# A minibinder against a DUF3574 domain

The target is a DUF3574 domain-containing protein from Planctomycetia. The site is a sheet face with two exposed strands, one carrying phenylalanine and arginines, the other glutamine, valine and phenylalanine.

Target sequence: MKRKGRRRQSSERVVECSFFIPIRRDANLSDGLPHGSKAWEQLDKAVYDLFEGMTAAPGYHRGFYRDPDTGQRVDDESRQFIVAVPESRLDELRQVLADACGWFFQKCIYLSIAGQVEFVKKP

Starting binder, 73 residues: MKVVVYLNPKSTTAERVEDGDYVIQAMKIGDEYFVAVSRKDDLLNPILLLRGSKEDVKELFKEEMGMDIEFIE

The predicted pose of the binder on its target:
């Protein structure tokens, strides 16, 4: 009967944010293996509890690093997530991503706030 | 063709450089360099994400973009 938008009638400006999480744990912090479902479920829950949803973009985004021991180029693919965040609540997203560095064994997480990039680091 | 990025180690925001149709955003965290490349008309969807030592990132950037990148610290 009624299919209304979820975030109707907010007087607050909403900013489109995107963040990228490598599919593998950082080999310098952990074992370099793909994440299990637990880490992804933690992310989904944390973002949903704060912002009532996020979009996982289809496919993977290309990234690379060079293995310091072998010199070989290593694929460092990332998943992209898009979330609309009220401007006054951007620090809540930053805090979730700072925590996510621990969940995903990353030194930092790439965050774009309307095109301005931050690399959110573990505290 | 050369992209020059002036890095501020105390910044919480990536340094941004525009080159043609691309925007290059970079930051140094500890001993690692992080680089994101996007098209100017699609800033939320980077086409390339790099990380590693200065020399590794410079090599990867050259391999993927066909351009040199320098970091001024």
């Amino acid at each position: 009967m009624k299919r209304k938008g979820r975030r109707r009638q907010s007087s607050e400006r909403v900013v489109e944010c995107s963040f990228f999480i490598p599919i593998r744990r950082d080999a310098n912090l952990s074992d370099g293996l793909p994440h299990g479902s637990k880490a992804w479920e933690q992310l989904d829950k944390a973002v949903y509890d704060l912002f009532e949803g996020m979009t996982a973009a289809p496919g993977y985004h290309r990234g690379f690093y060079r293995d310091p021991d072998t010199g070989q180029r290593v694929d460092d693919e990332s998943r992209q997530f898009i979330v609309a965040v009220p401007e006054s609540r951007l620090d809540e997203l930053r805090q979730v991503l700072a925590d996510a560095c621990g969940w995903f064994f990353q030194k930092c997480i790439y965050l774009s706030i309307a095109g301005q990039v931050e690399f959110v680091k573990k505290p | 063709m050369k992209v020059v990025v002036y890095l501020n180690p105390k910044s919480t925001t990536a340094e941004r450089v525009e080159d043609g149709d691309y925007v290059i955003q970079a930051m140094k965290i500890g001993d690692e360099y992080f680089v994101a490349v996007s098209r100017k008309d699609d800033l939320l969807n980077p086409i390339l994400l790099l990380r590693g030592s200065k020399e590794d990132v410079k090599e990867l950037f050259k391999e993927e973009m066909g351009m040199d990148i320098e970091f001024i610290e």

All structures and binding changes here are computed predictions, not measurements. Each variant is built on the running best and compared with it.

## Around target Phe119 and Phe20

With Thr13 to Ile and Met27 to Gln, the binder is expected to bind more tightly. Position 13, in a loop, still packs on target Gln116, and strand position 27 on target Phe119. Binder Ala14 leaves Phe119, but Thr12 gains a backbone hydrogen bond to it, which may extend the strand pairing. Neither change can be credited alone, and both carry forward.

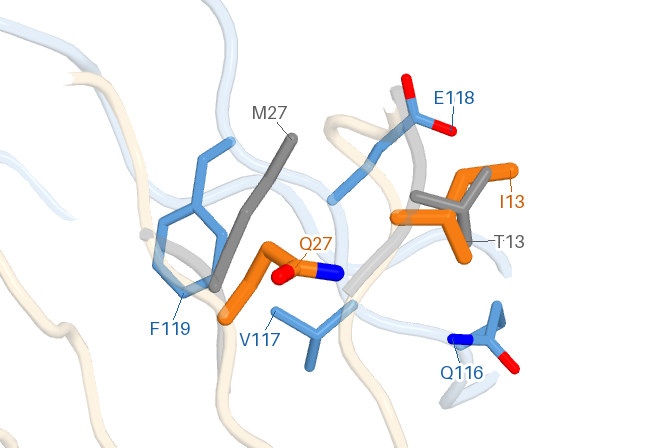
Thr13 to Ile and Met27 to Gln near target Gln116 and Phe119, with old side chains gray, new ones orange and target residues blue. In every panel, a dashed line is a polar contact in that particular model; the text goes by what most predictions agree on, which may be fewer bonds.

Carrying Ile29 to Ala and Pro46 to Arg, the binder is probably about as strong as the running best. The shortened strand residue loses target Phe119. In the loop, Arg46 keeps target Phe20 and Tyr110 and trades His61 for a hydrogen bond to Ser78. Gains and losses may cancel, and neither change is kept.

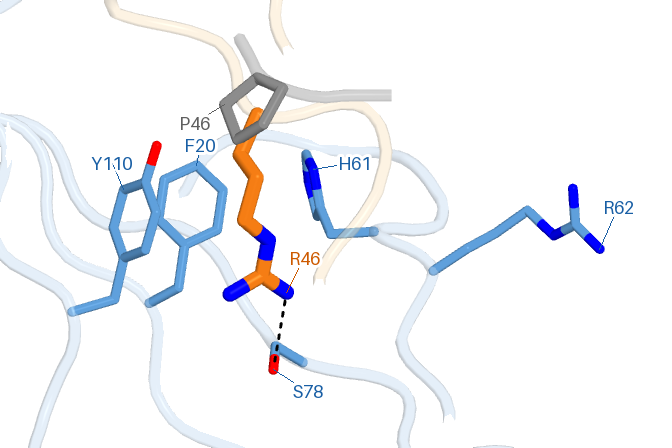
Pro46 to Arg with target Phe20, His61, Ser78 and Tyr110.

## The binder's N-terminus

Bottom line on Met1 to Gly: much improved predicted binding. Neither residue holds a steady target contact, so local contacts don't explain it. Elsewhere, binder Arg16 gains a hydrogen bond to the target Gly115 backbone, and binder Gln25 gains one to target Gln116. Gly1 joins the running best.

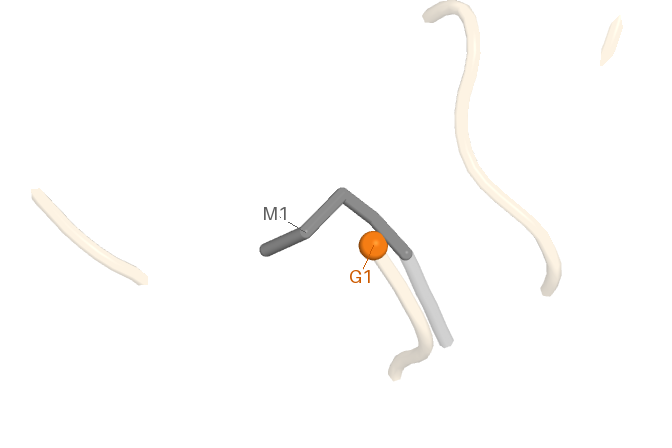
Met1 to Gly, with no target residue close enough to draw.

## The two target strands

With Leu43 to Lys, the binder is expected to bind less tightly. This loop leucine packs on target Gly115, whereas lysine hardly reaches it, and binder Arg16 loses its hydrogen bond there. Glycine leaves a flat surface that a branched hydrophobe plausibly covers better than a flexible, charged chain.

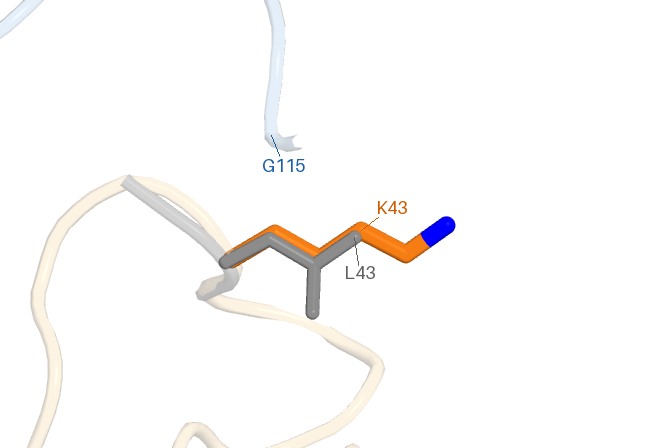
Leu43 to Lys beside target Gly115.

Carrying Ile29 to Ala and Arg51 to Phe, the binder is probably far weaker than the running best. Ala29 gives up target Cys108 and Phe119. Phe51 keeps the backbone pairing with target Phe64 and packs on Tyr65, but forfeits salt bridges to Asp26 and Asp76. Since Ala29 appeared earlier in a neutral pair, the lost charge is the likelier culprit.

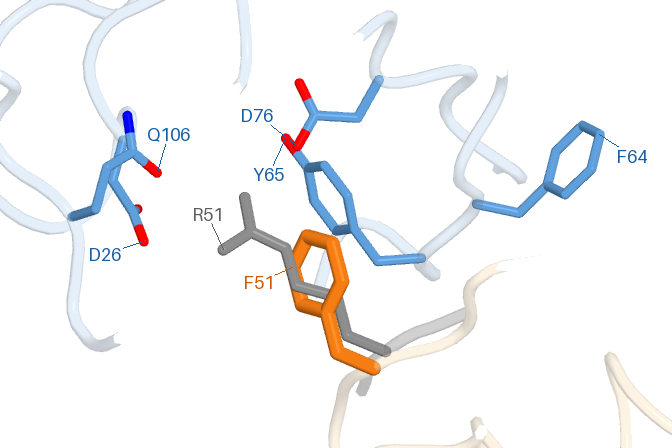
Arg51 to Phe with target Asp26, Phe64, Tyr65 and Asp76.

Bottom line on Ala14 to Met: much poorer predicted binding. This loop alanine hydrogen-bonds through its backbone to target Gln116 and Val117 and packs on Val117. With methionine, no reliable bound arrangement emerges. I infer that the close backbone approach leaves little room for a side chain.

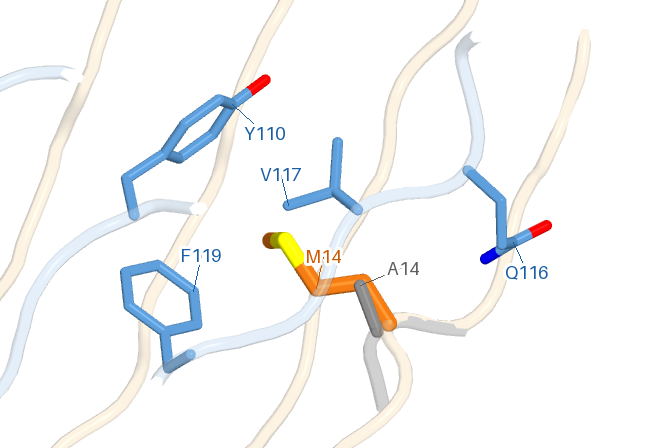
Ala14 to Met near target Tyr110, Gln116, Val117 and Phe119.

With Gln27 to Met and Leu60 to Phe, the binder is expected to bind less tightly. Met27 still packs on target Phe119, and helix residue 60 adds target Arg66 to its contacts with Phe64, Tyr65 and Arg73. However, binder Thr12 loses its backbone bond to Phe119. That bond first appeared alongside Gln27, suggesting a link, though Phe60 may also contribute.

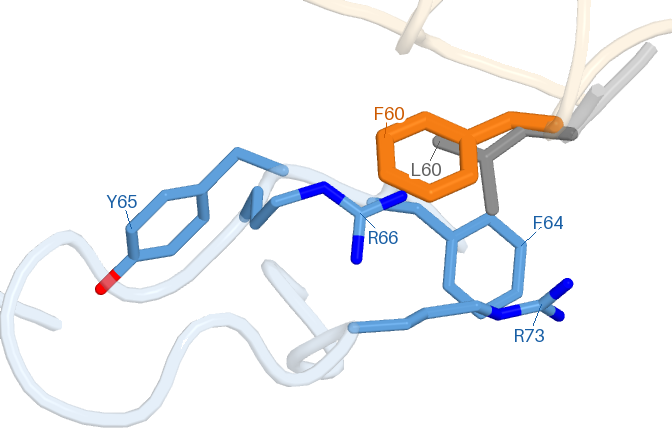
Leu60 to Phe with target Phe64, Tyr65, Arg66 and Arg73.

Carrying Ile13 to Glu and Gln27 to Tyr, the binder is probably much weaker than the running best. Ile13 packs on target Gln116 and Glu118, while glutamate makes no lasting contact, perhaps repelled by Glu118. Tyr27 stays on target Phe119, but the Thr12 backbone bond disappears again. Either change could be responsible.

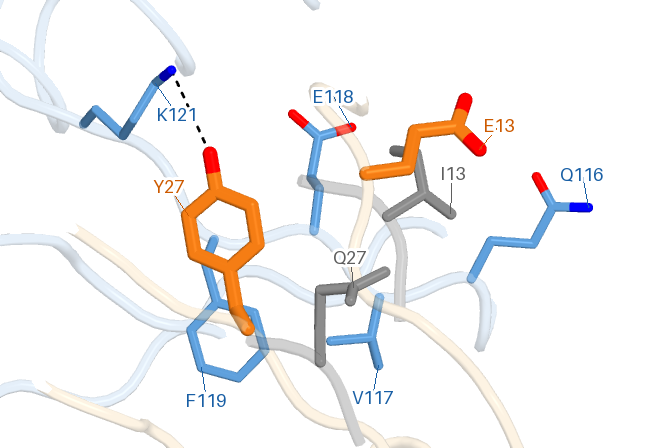
Ile13 to Glu and Gln27 to Tyr along target Gln116 to Phe119 and Lys121.

## The binder's helix and sheet

Bottom line on Arg16 to Phe and Glu64 to Leu: predicted binding essentially unaffected. Strand residue 16 loses its hydrogen bond to target Gly115. Helix residue 64 loses salt bridges to target Arg62 and Arg73 but still packs on target Phe64. These polar contacts look dispensable, and the running best stands.

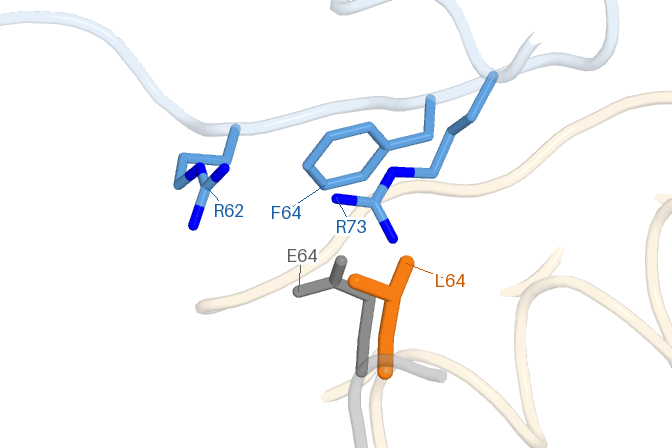
Glu64 to Leu with target Arg62, Phe64 and Arg73.

With Phe34 to Tyr and Glu59 to Ala, the binder is expected to bind about as tightly. Tyrosine preserves the strand's aromatic packing on target Cys108 and Phe119. The helix loses the Glu59 salt bridge to target Arg66, but binder Asp56 forms one, possibly compensating. Neither change is kept.

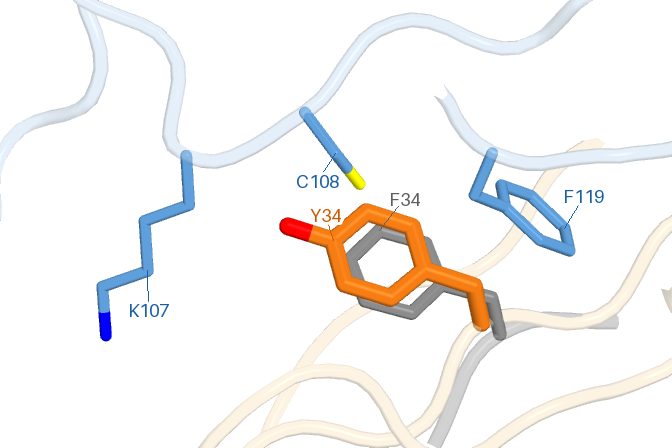
Phe34 to Tyr with target Lys107, Cys108 and Phe119.

Carrying Ala14 to Val and Arg51 to Asn, the binder is probably far weaker than the running best. Val14 packs on target Val117, Glu118 and Phe119 but loses both backbone hydrogen bonds, and binder Thr12 loses its own. Asn51 keeps its backbone pairing but neither salt bridge. Both results echo the earlier ones, though their shares can't be separated.

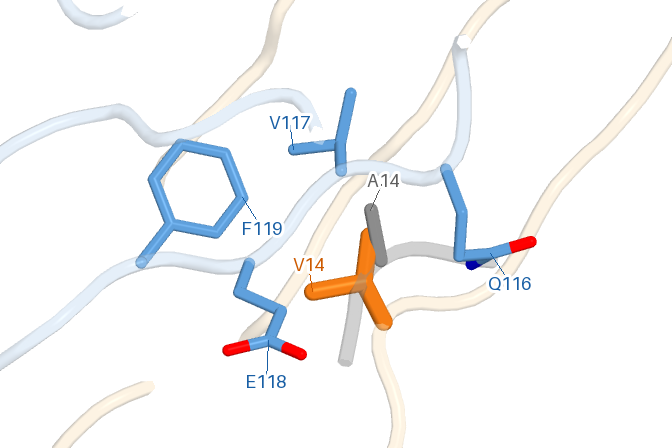
Ala14 to Val beside target Gln116, Val117, Glu118 and Phe119.

Bottom line on Leu48 to Ala: little change in predicted binding. This strand residue stops packing on target Phe64 and only grazes Arg62. Binder Leu50 and Leu60 also cover that ring, which may make Leu48 redundant. The change is not kept.

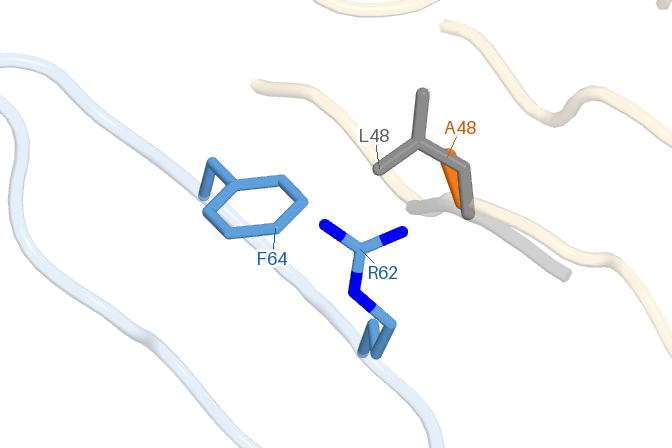
Leu48 to Ala near target Arg62 and Phe64.

With Asp56 to Ser, the binder is expected to bind about as tightly. Both residues rest on target Arg66 from the helix, so the charge seems unnecessary. The running best keeps aspartate.

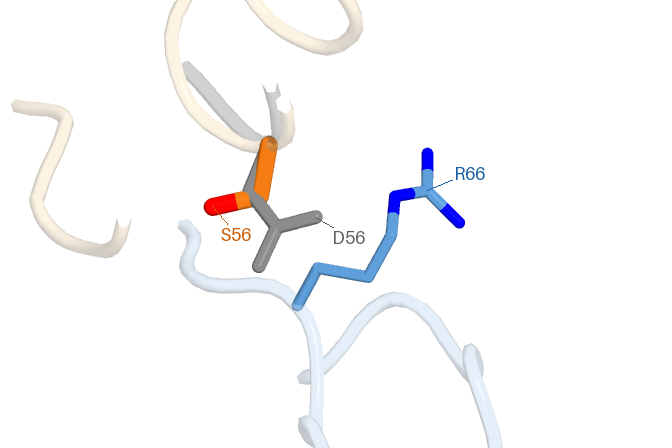
Asp56 to Ser beside target Arg66.

## Loops and neighbours of the central sheet

Carrying Pro46 to Leu, the binder is probably weaker than the running best. Leucine still packs on target Phe20 and Tyr110, and swaps packing on His61 for a backbone hydrogen bond. Binder Leu49 loses Phe20. Arg46 also displaced that contact in a neutral pair, so the contacts don't fully explain this drop.

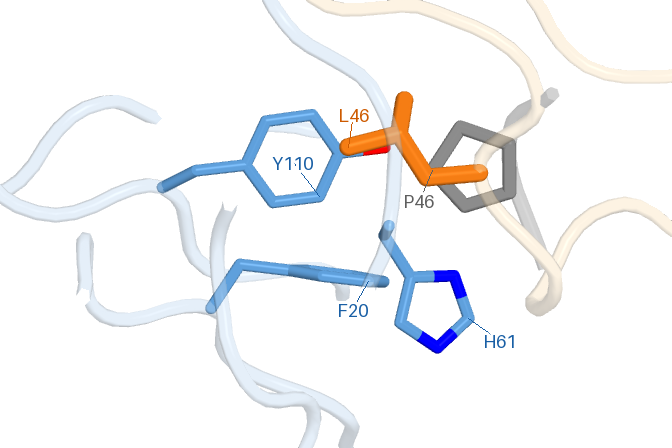
Pro46 to Leu with target Phe20, His61 and Tyr110.

Bottom line on Glu59 to Gln: predicted binding about the same. The helix loses its salt bridge to target Arg66, as it did with alanine, again suggesting that this pairing adds little. The change is not kept.

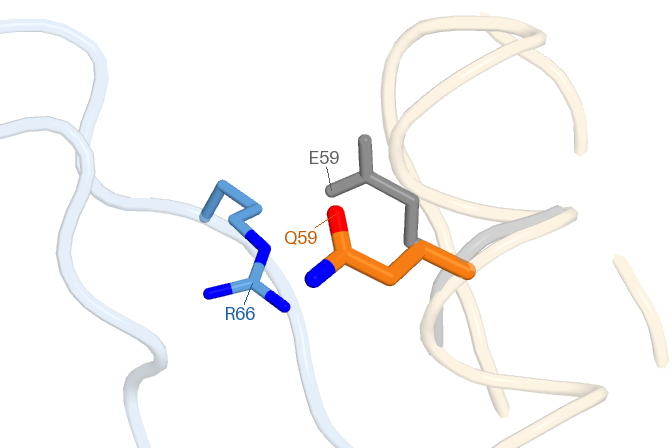
Glu59 to Gln beside target Arg66.

With Thr12 to Asn and Leu49 to Val, the binder is expected to bind more tightly. Asn12 keeps the backbone bond to target Phe119, adds a side-chain hydrogen bond to that backbone, and packs on the residue. Strand residue Val49 trades target Phe20 for His61 and keeps Tyr110, staying paired with Phe64 but not Arg62. The extra bond or valine's strand preference could be helping. Both changes carry forward.

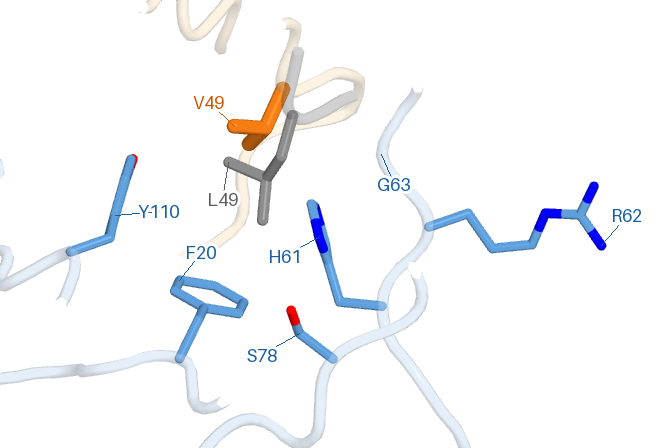
Leu49 to Val with target Phe20, His61, Arg62 and Tyr110.

Carrying Leu44 to Tyr, the binder is probably much weaker than the running best. This loop residue keeps its backbone bond to target Gln80 and its packing on Ala114, and adds Glu16. No lost contact explains the result, though the larger ring may fit poorly.

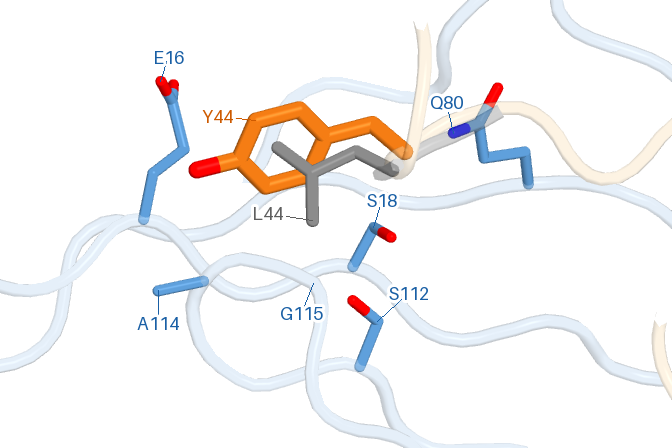
Leu44 to Tyr with target Glu16, Gln80 and Ala114.

## The whole interface

The best design combines Met1 to Gly, Thr12 to Asn, Thr13 to Ile, Met27 to Gln and Leu49 to Val. It is predicted to bind far better than the start, with a confidently modelled interface.

Final binder: GKVVVYLNPKSNIAERVEDGDYVIQAQKIGDEYFVAVSRKDDLLNPILVLRGSKEDVKELFKEEMGMDIEFIE

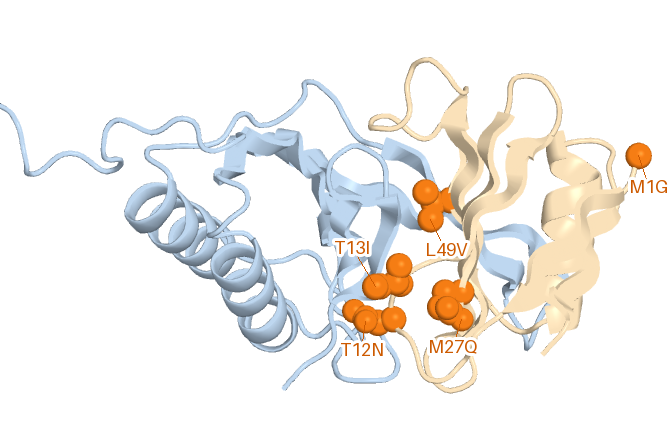
The final complex, with the target pale blue, the binder pale orange and changed side chains as orange spheres.

The predictions favor backbone pairing along both target strands: binder residues 12 and 14 with target Phe119 and Val117, and binder 49 and 51 with target Phe64. They favor tiny Ala14, positive Arg51 facing target Asp26, leucines at 43 and 44 against target Gly115 and Ala114, and Pro46 over target Phe20. Polar Asn12 and Gln27 and branched Ile13 and Val49 are favored as well, though only tested in pairs, as is Gly1, for unclear reasons.

Binder Leu48 and the helix acids at 56, 59 and 64 look negotiable. The predictions argue against extra bulk at 14 or 44, lysine at 43, leucine at 46 and, less certainly, an acid at 13 or a neutral residue at 51.